# Fitting a nanobody to a Rhizobium response regulator receiver domain

The target, a response regulator receiver domain-containing protein from Rhizobium, poses a problem of mixed chemistry. Its site sets aromatic and aliphatic side chains among many acidic ones. A binder must cover the greasy parts without cutting charged groups off from water or hydrogen-bond partners.

All structures and binding effects here are computed by a model, not measured.

Target sequence: MSEVAKLDGKKILIVEDEFFLAVDTAQSLEDAGAHVLGPCGNKDEALRILAEHSPSAALLDINLGDGSDFTVAEALAVRGIPFVFMTGYDLELIPPQFAGVARLQKPMRLRQIVDALETII

Starting nanobody (VHH): QVQLVESGGGLVQAGGSLRLSCAASERTSSIYDMGWFRQAPGKEREFVAAIRWSGGSTDYADSVKGRFTISRDNNKNTISLQMNSLKPEDTAVYYCAAKLNPYSRPPGRTNIHWGQGTQVTVSS

Computed backbone of the complex, before any changes:
């Protein structure tokens, strides 16, 4: 509610396979003025969207069901698209090339997500 | 194109049961994950239960585990929520939600669709 269109007109890719988080996050970002791409539940869906669209930023779950996979992060980096990792409670190994990428630890609040995205855009 | 219609809400005494249904009014070629959220007066909307299209795996909020069961009728793109052992705290408007396949929609359109909601009231 305090989201005064802070992401107005921004295209945000969401890569998250958990239904409630994907739905809740997508709706919240749209309420903040964003256009959501996805939400995608796996890397193949995300890569297909990236082949056709240029998001302003992305939210990327490190763990997409079968362990840590950085293929999407690499694709975002090559394209110059900023992104934030969503991480679980356990410490997850992030390759050194992404050490500077912001991380949000689940469970996340809407304000945290919006603030992180605003910072990197 | 996709409309979600909930039914089955109503007034029930604590300890009772209700069964909610949500039907898509039009079949699409999209893969759907579907679920239920609820919102009580003055509270934020909260997740209740979800069922995946692929494999049919389910997930539940802790507050409803063991009491609620989500199921899907593959022939009709319909999901149901069997709600047993209802408590006054379960009183809320229940919303069906569907996540569509992101490749089946034009860019700039949401892949999340919501129903209009159905009221569930649990009296003590």
């Amino acid at each position: 509610m305090s989201e005064v269109a802070k992401l107005d007109g921004k295209k945000i890719l969401i890569v998250e396979d958990e239904f409630f988080l994907a739905v809740d996050t997508a709706q919240s970002l749209e309420d903040a003025g964003a256009h959501v791409l996805g939400p995608c539940g796996n890397k193949d869906e995300a890569l297909r969207i990236l082949a056709e669209h240029s998001p302003s930023a992305a939210l990327l779950d490190i763990n997409l069901g079968d362990g840590s996979d950085f293929t999407v992060a690499e694709a975002l980096a090559v394209r110059g698209i900023p992104f934030v990792f969503m991480t679980g409670y356990d410490l997850e190994l992030i390759p050194p090339q992404f050490a500077g990428v912001a991380r949000l630890q689940k469970p996340m609040r809407l304000r945290q997500i919006v603030d992180a995205l605003e910072t990197i855009i | 194109q996709v409309q979600l219609v909930e039914s089955g809400g109503g007034l029930v005494q604590a300890g009772g049961s209700l069964r909610l249904s949500c039907a898509a009014s039009e079949r699409t070629s999209s893969i759907y994950d579907m679920g239920w959220f609820r919102q009580a007066p003055g509270k934020e909307r909260e997740f209740v239960a979800a069922i995946r299209w692929s494999g049919g795996s389910t997930d539940y909020a802790d507050s409803v585990k063991g009491r609620f069961t989500i199921s899907r009728d593959n022939n009709k793109n319909t999901i149901s929520l069997q709600m047993n052992s209802l408590k006054p705290e379960d009183t809320a408007v229940y919303y069906c939600a569907a996540k569509l396949n992101p490749y089946s929609r034009p860019p700039g359109r949401t892949n999340i669709h919501w129903g209009q909601g159905t009221q569930v009231t649990v009296s003590s």

Both chains are numbered sequentially, without antibody numbering conventions. Each candidate adds one or two swaps to the reference, the best design so far. The starting nanobody is the first reference, and the model cannot place it reliably on the target.

## Candidate 1: D33N

D33N, in CDR1, is disfavored by the calculation. An amide replaces the acid, removing a charge while keeping the size. Neither version docks reliably, so contacts cannot explain the decline.

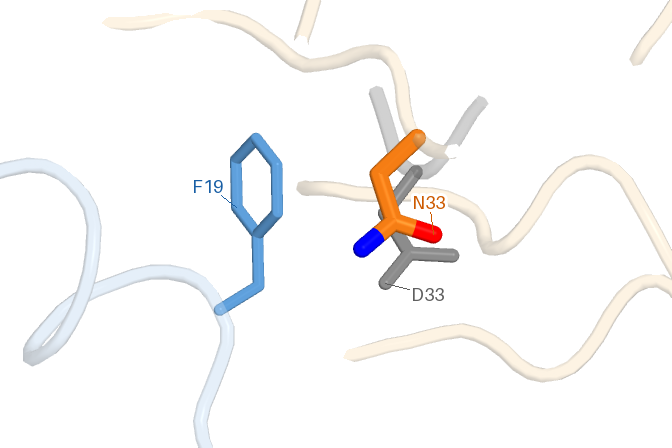
Binder swap D33N with target F19, showing the old side chain in gray, the new one in orange and the target in blue. Each close-up shows one of several predicted models, with close polar atoms joined by dashes; the text goes by what most predictions agree on, which may be fewer bonds.

## Candidate 2: G35Q

The calculation disfavors G35Q. This CDR1 swap puts a long polar side chain where there was none. Crowding is conceivable, but the placement remains too uncertain to tell.

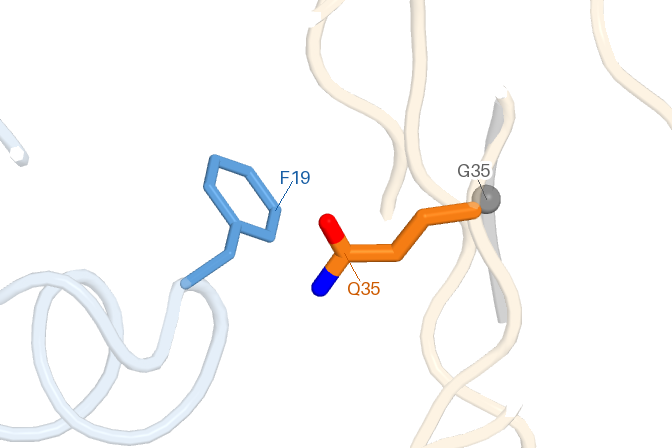
G35Q with target F19, the old binder overlaid on the new pose.

## Candidate 3: G108T+I112L

Together, G108T+I112L are disfavored. One swap restricts the CDR3 backbone and the other moves a hydrophobic branch point. With no settled pose, neither can be singled out.

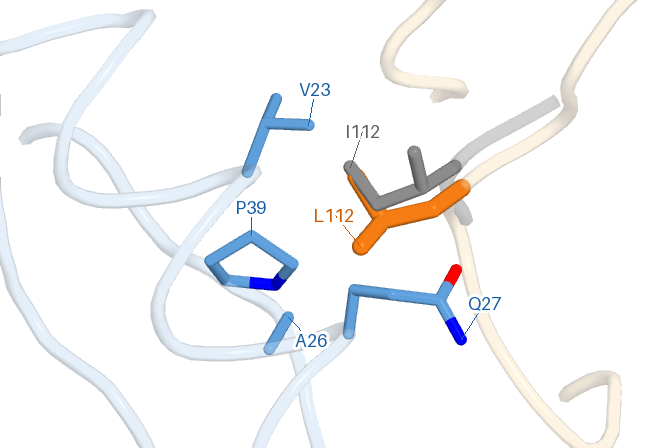
I112L with target V23, A26, Q27 and P39.

## Candidate 4: N111D

N111D, also in CDR3, comes out disfavored. Extra negative charge may suit an acidic target poorly, though there are no dependable contacts to support that inference.

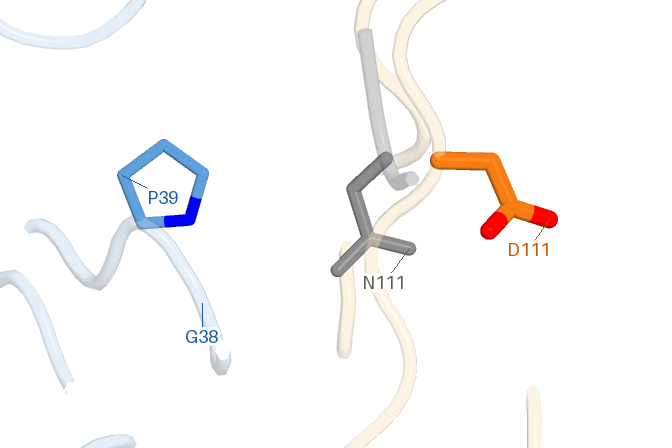
N111D with target G38 and P39.

## Candidate 5: K99L+P102M

With K99L+P102M, the calculation is essentially indifferent. CDR3 trades a positive charge and a rigid ring for two flexible hydrophobic side chains, and still finds no defined position.

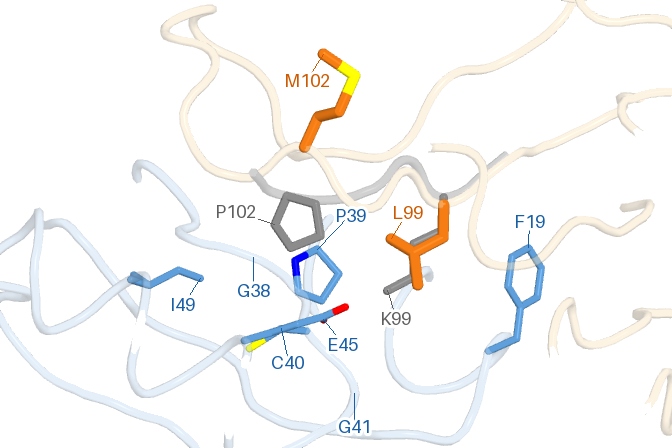
K99L+P102M with target F19, G38, P39, C40, G41, E45 and I49.

## Candidate 6: D33K+G108Y

D33K+G108Y is disfavored by the calculation. It reverses a CDR1 charge and adds an aromatic ring to CDR3. Docking stays uncertain, leaving the cause open.

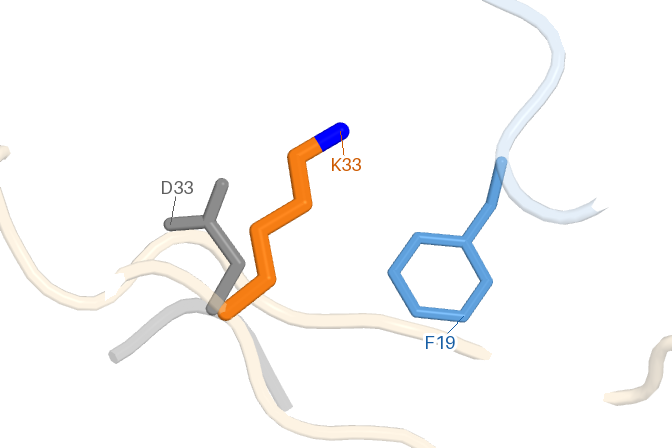
D33K with target F19, the old binder overlaid on the new pose.

## Candidate 7: T110I

T110I is neither favored nor disfavored. This CDR3 position loses its hydroxyl and stays branched, and the added hydrophobicity does not settle the pose.

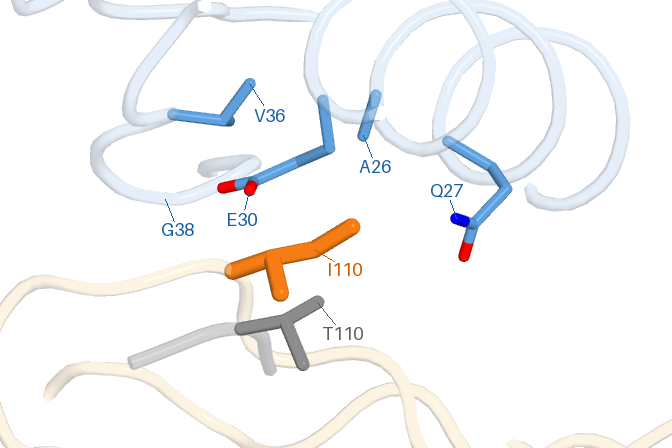
T110I with target A26, Q27, E30, V36 and G38.

## Candidate 8: G108K

Made alone, G108K is disfavored, again without a trustworthy pose. All three candidates replacing this CDR3 glycine have fared worse, so the loop may need its backbone freedom. The reference is still the starting nanobody.

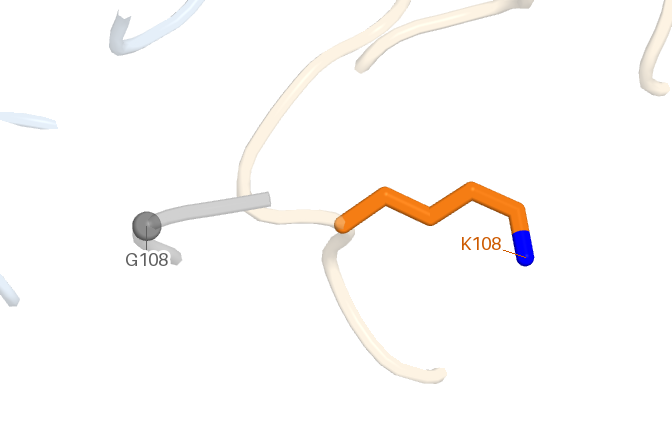
G108K, the old binder overlaid on the new pose, with no target residue near enough to draw.

## Candidate 9: P106Y+T110S

The calculation strongly favors P106Y+T110S, which becomes the reference. The nanobody now takes a defined position, with its S110 hydrogen-bonding to target E30. Binder Y106 has no consistent contact.

Serine's small hydroxyl side chain suits a carboxylate partner, while removing proline may let CDR3 adopt a new shape. Because the swaps arrive together, neither earns the credit alone.

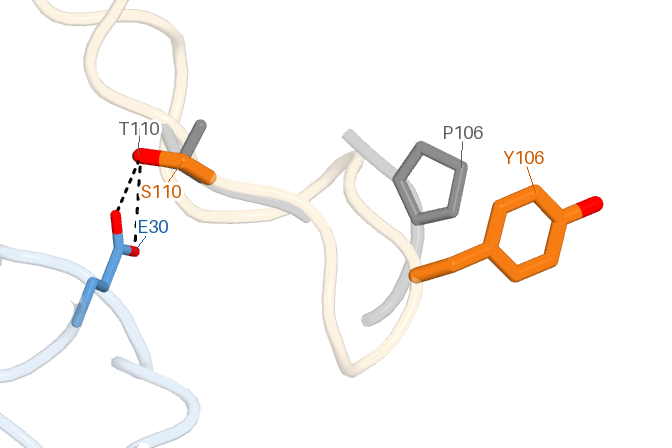
P106Y+T110S with target E30.

## Candidate 10: D33V+G35H

D33V+G35H is strongly disfavored. In the reference, binder D33 rests against target F19 and binder G35 grazes the same ring. After the swaps, the defined pose is lost. A branched valine and a bulky histidine may leave that ring too little room, though their effects cannot be separated.

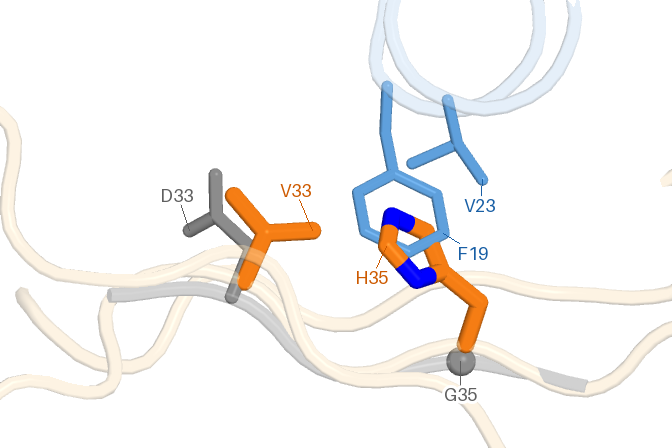
D33V+G35H with target F19 and V23, the variant overlaid on the earlier design's pose.

## Candidate 11: K99R

K99R is favored and carried forward. The binder's lysine lay against target F19 and P39 and hydrogen-bonded to the P39 backbone. Arginine keeps that packing but bonds to the backbone of target E16 and D17. Its guanidinium group can donate several hydrogen bonds, which plausibly suits this acidic stretch.

The pose also shifts. Binder Y32 gains a hydrogen bond to target D17 and packs against G41, while binder Y103 moves from target E45 to E52. Binder P102 and N111 lose their contacts with target G38. The benefit may therefore reflect the whole rearrangement.

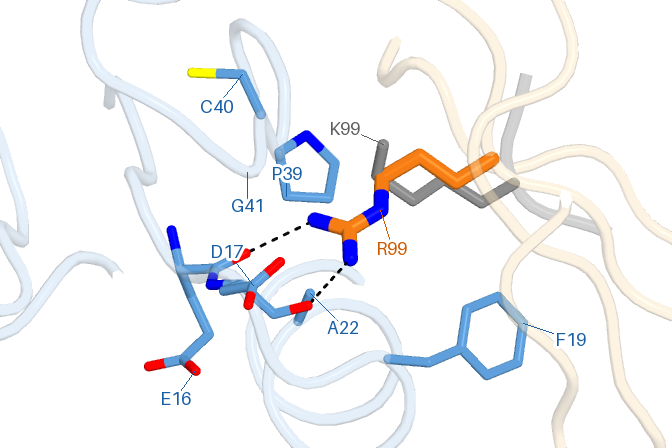
K99R with target E16, D17, F19, A22, P39, C40 and G41.

## Candidate 12: I112G

I112G is heavily disfavored by the calculation. Binder I112 nestles against target V23 and P39, and with glycine the model no longer places the nanobody reliably. The likely cost is an uncovered hydrophobic patch, perhaps compounded by a looser CDR3.

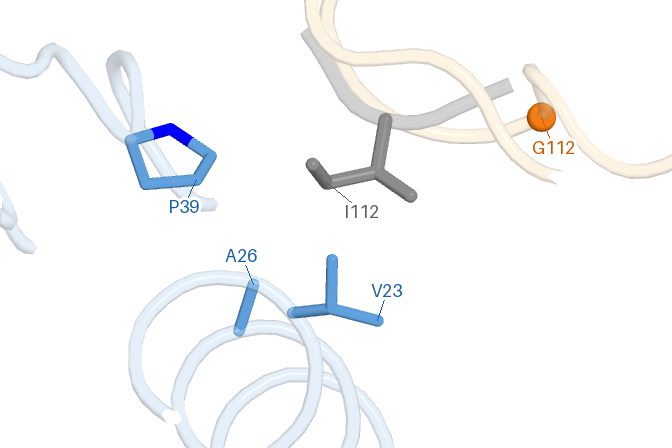
I112G with target V23, A26 and P39, the variant overlaid on the earlier design's pose.

## Candidate 13: D33E

The calculation strongly disfavors D33E, which adds just one methylene. Either acid packs against target F19. Elsewhere, binder F47 gains contact with F19, while binder R99 loses its packing on target P39.

The longer side chain may disturb the fit around that ring, but these modest contact changes do not fully explain so large a drop.

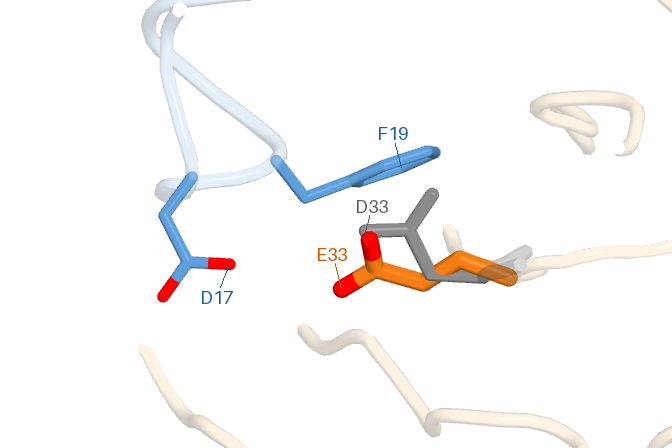
D33E with target D17 and F19.

## Candidate 14: Y103R

Y103R is favored, making it the new reference. The CDR3 tyrosine packed against target E52 and hydrogen-bonded to it, whereas arginine only brushes target R48.

The gains lie with its neighbors. The backbone of binder P102 now hydrogen-bonds to target R48, and binder Y106 packs against target L37 and bonds to the G38 backbone. Giving up one contact may thus let the loop seat better. Positive charge could also suit the acidic surroundings, although R103 forms no salt bridge.

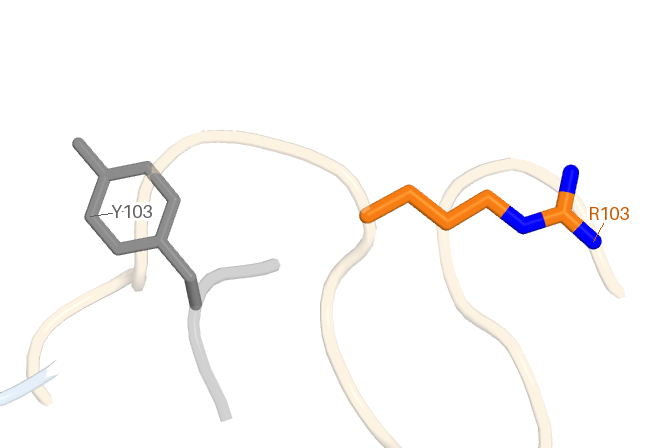
Y103R, the old binder overlaid on the new pose, with no target residue near enough to draw.

## Candidate 15: R109N

R109N leaves the calculation about where it was, and is not kept. Both CDR3 side chains only skim target V36, L37 and G38, which may explain the tolerance. Binder Y106 loses its packing on target L37 at no evident cost.

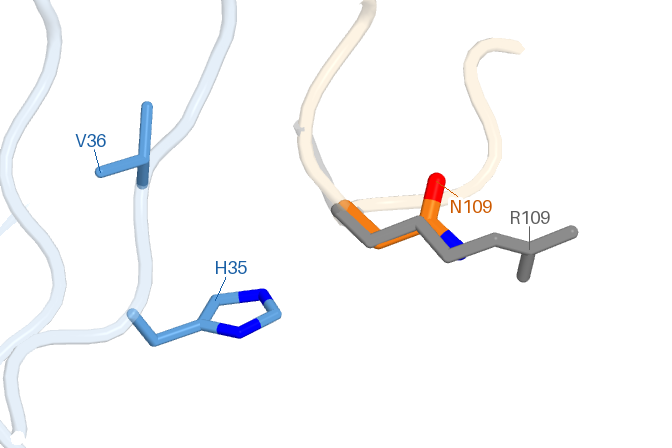
R109N with target H35 and V36.

## Candidate 16: S104G+I112L

S104G+I112L is strongly disfavored. The backbone of binder S104 hydrogen-bonded to target R48, but glycine holds no lasting contact. Leucine at binder position 112 still covers target V23 and P39.

Binder A97 and R99 gain packing on target F19, yet binder Y106 loses its packing on target L37 and its hydrogen bonds to G38 and E52. Glycine may loosen the loop, or leucine may reposition it. Neither swap is tested alone.

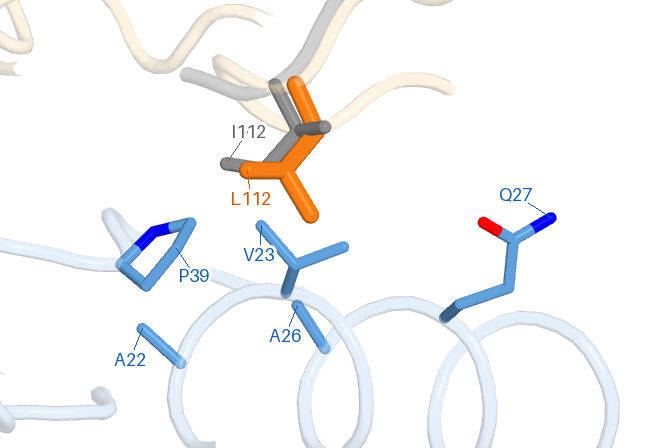
I112L with target A22, V23, A26, Q27 and P39.

## What this target wants from a binder

The best design is candidate 14, carrying K99R+Y103R+P106Y+T110S. It is strongly favored over the start, and its interface is predicted with confidence.

Final sequence: QVQLVESGGGLVQAGGSLRLSCAASERTSSIYDMGWFRQAPGKEREFVAAIRWSGGSTDYADSVKGRFTISRDNNKNTISLQMNSLKPEDTAVYYCAARLNPRSRYPGRSNIHWGQGTQVTVSS

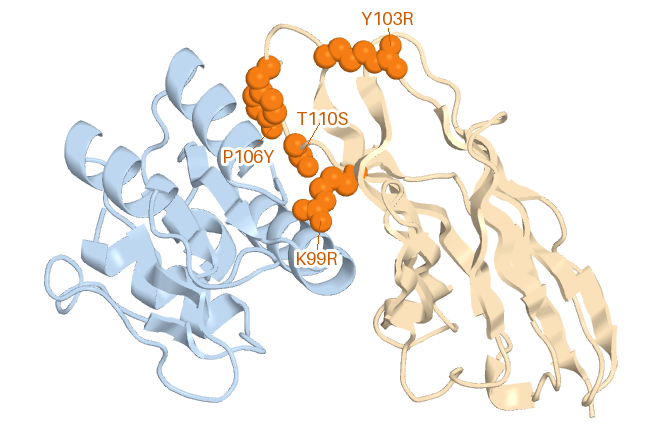
The final complex, with the target in pale blue, the binder in pale orange and side chains that differ from the start as orange spheres.

The predictions favor hydrophobic cover for target F19, F20, V23 and P39. Binder I112 supplies an aliphatic side chain, supported by A50 and the framework aromatics F37, F47 and W114. Beside target F19, they favor retaining the short D33 and tiny G35.

Around target E16 and D17, the modelled interface uses hydrogen-bond donors. Binder R99 reaches the backbone, Y32 bonds to D17, and R52 in CDR2 forms a salt bridge with it.

The rest depends largely on CDR3 shape. Binder S110 and N111 pair backbone to backbone with target V36 and G38, and the backbones of binder P102 and S104 engage target R48. The aromatic binder Y106 lies against target L37, I49 and H53. Arginine is preferred to tyrosine at binder position 103, apparently through indirect effects, while position 109 tolerates asparagine.

The predictions argue against stripping the side chain from binder I112, lengthening D33, or combining S104G with I112L. More tentatively, they also discourage adding bulk at G35 or G108 and negative charge at N111.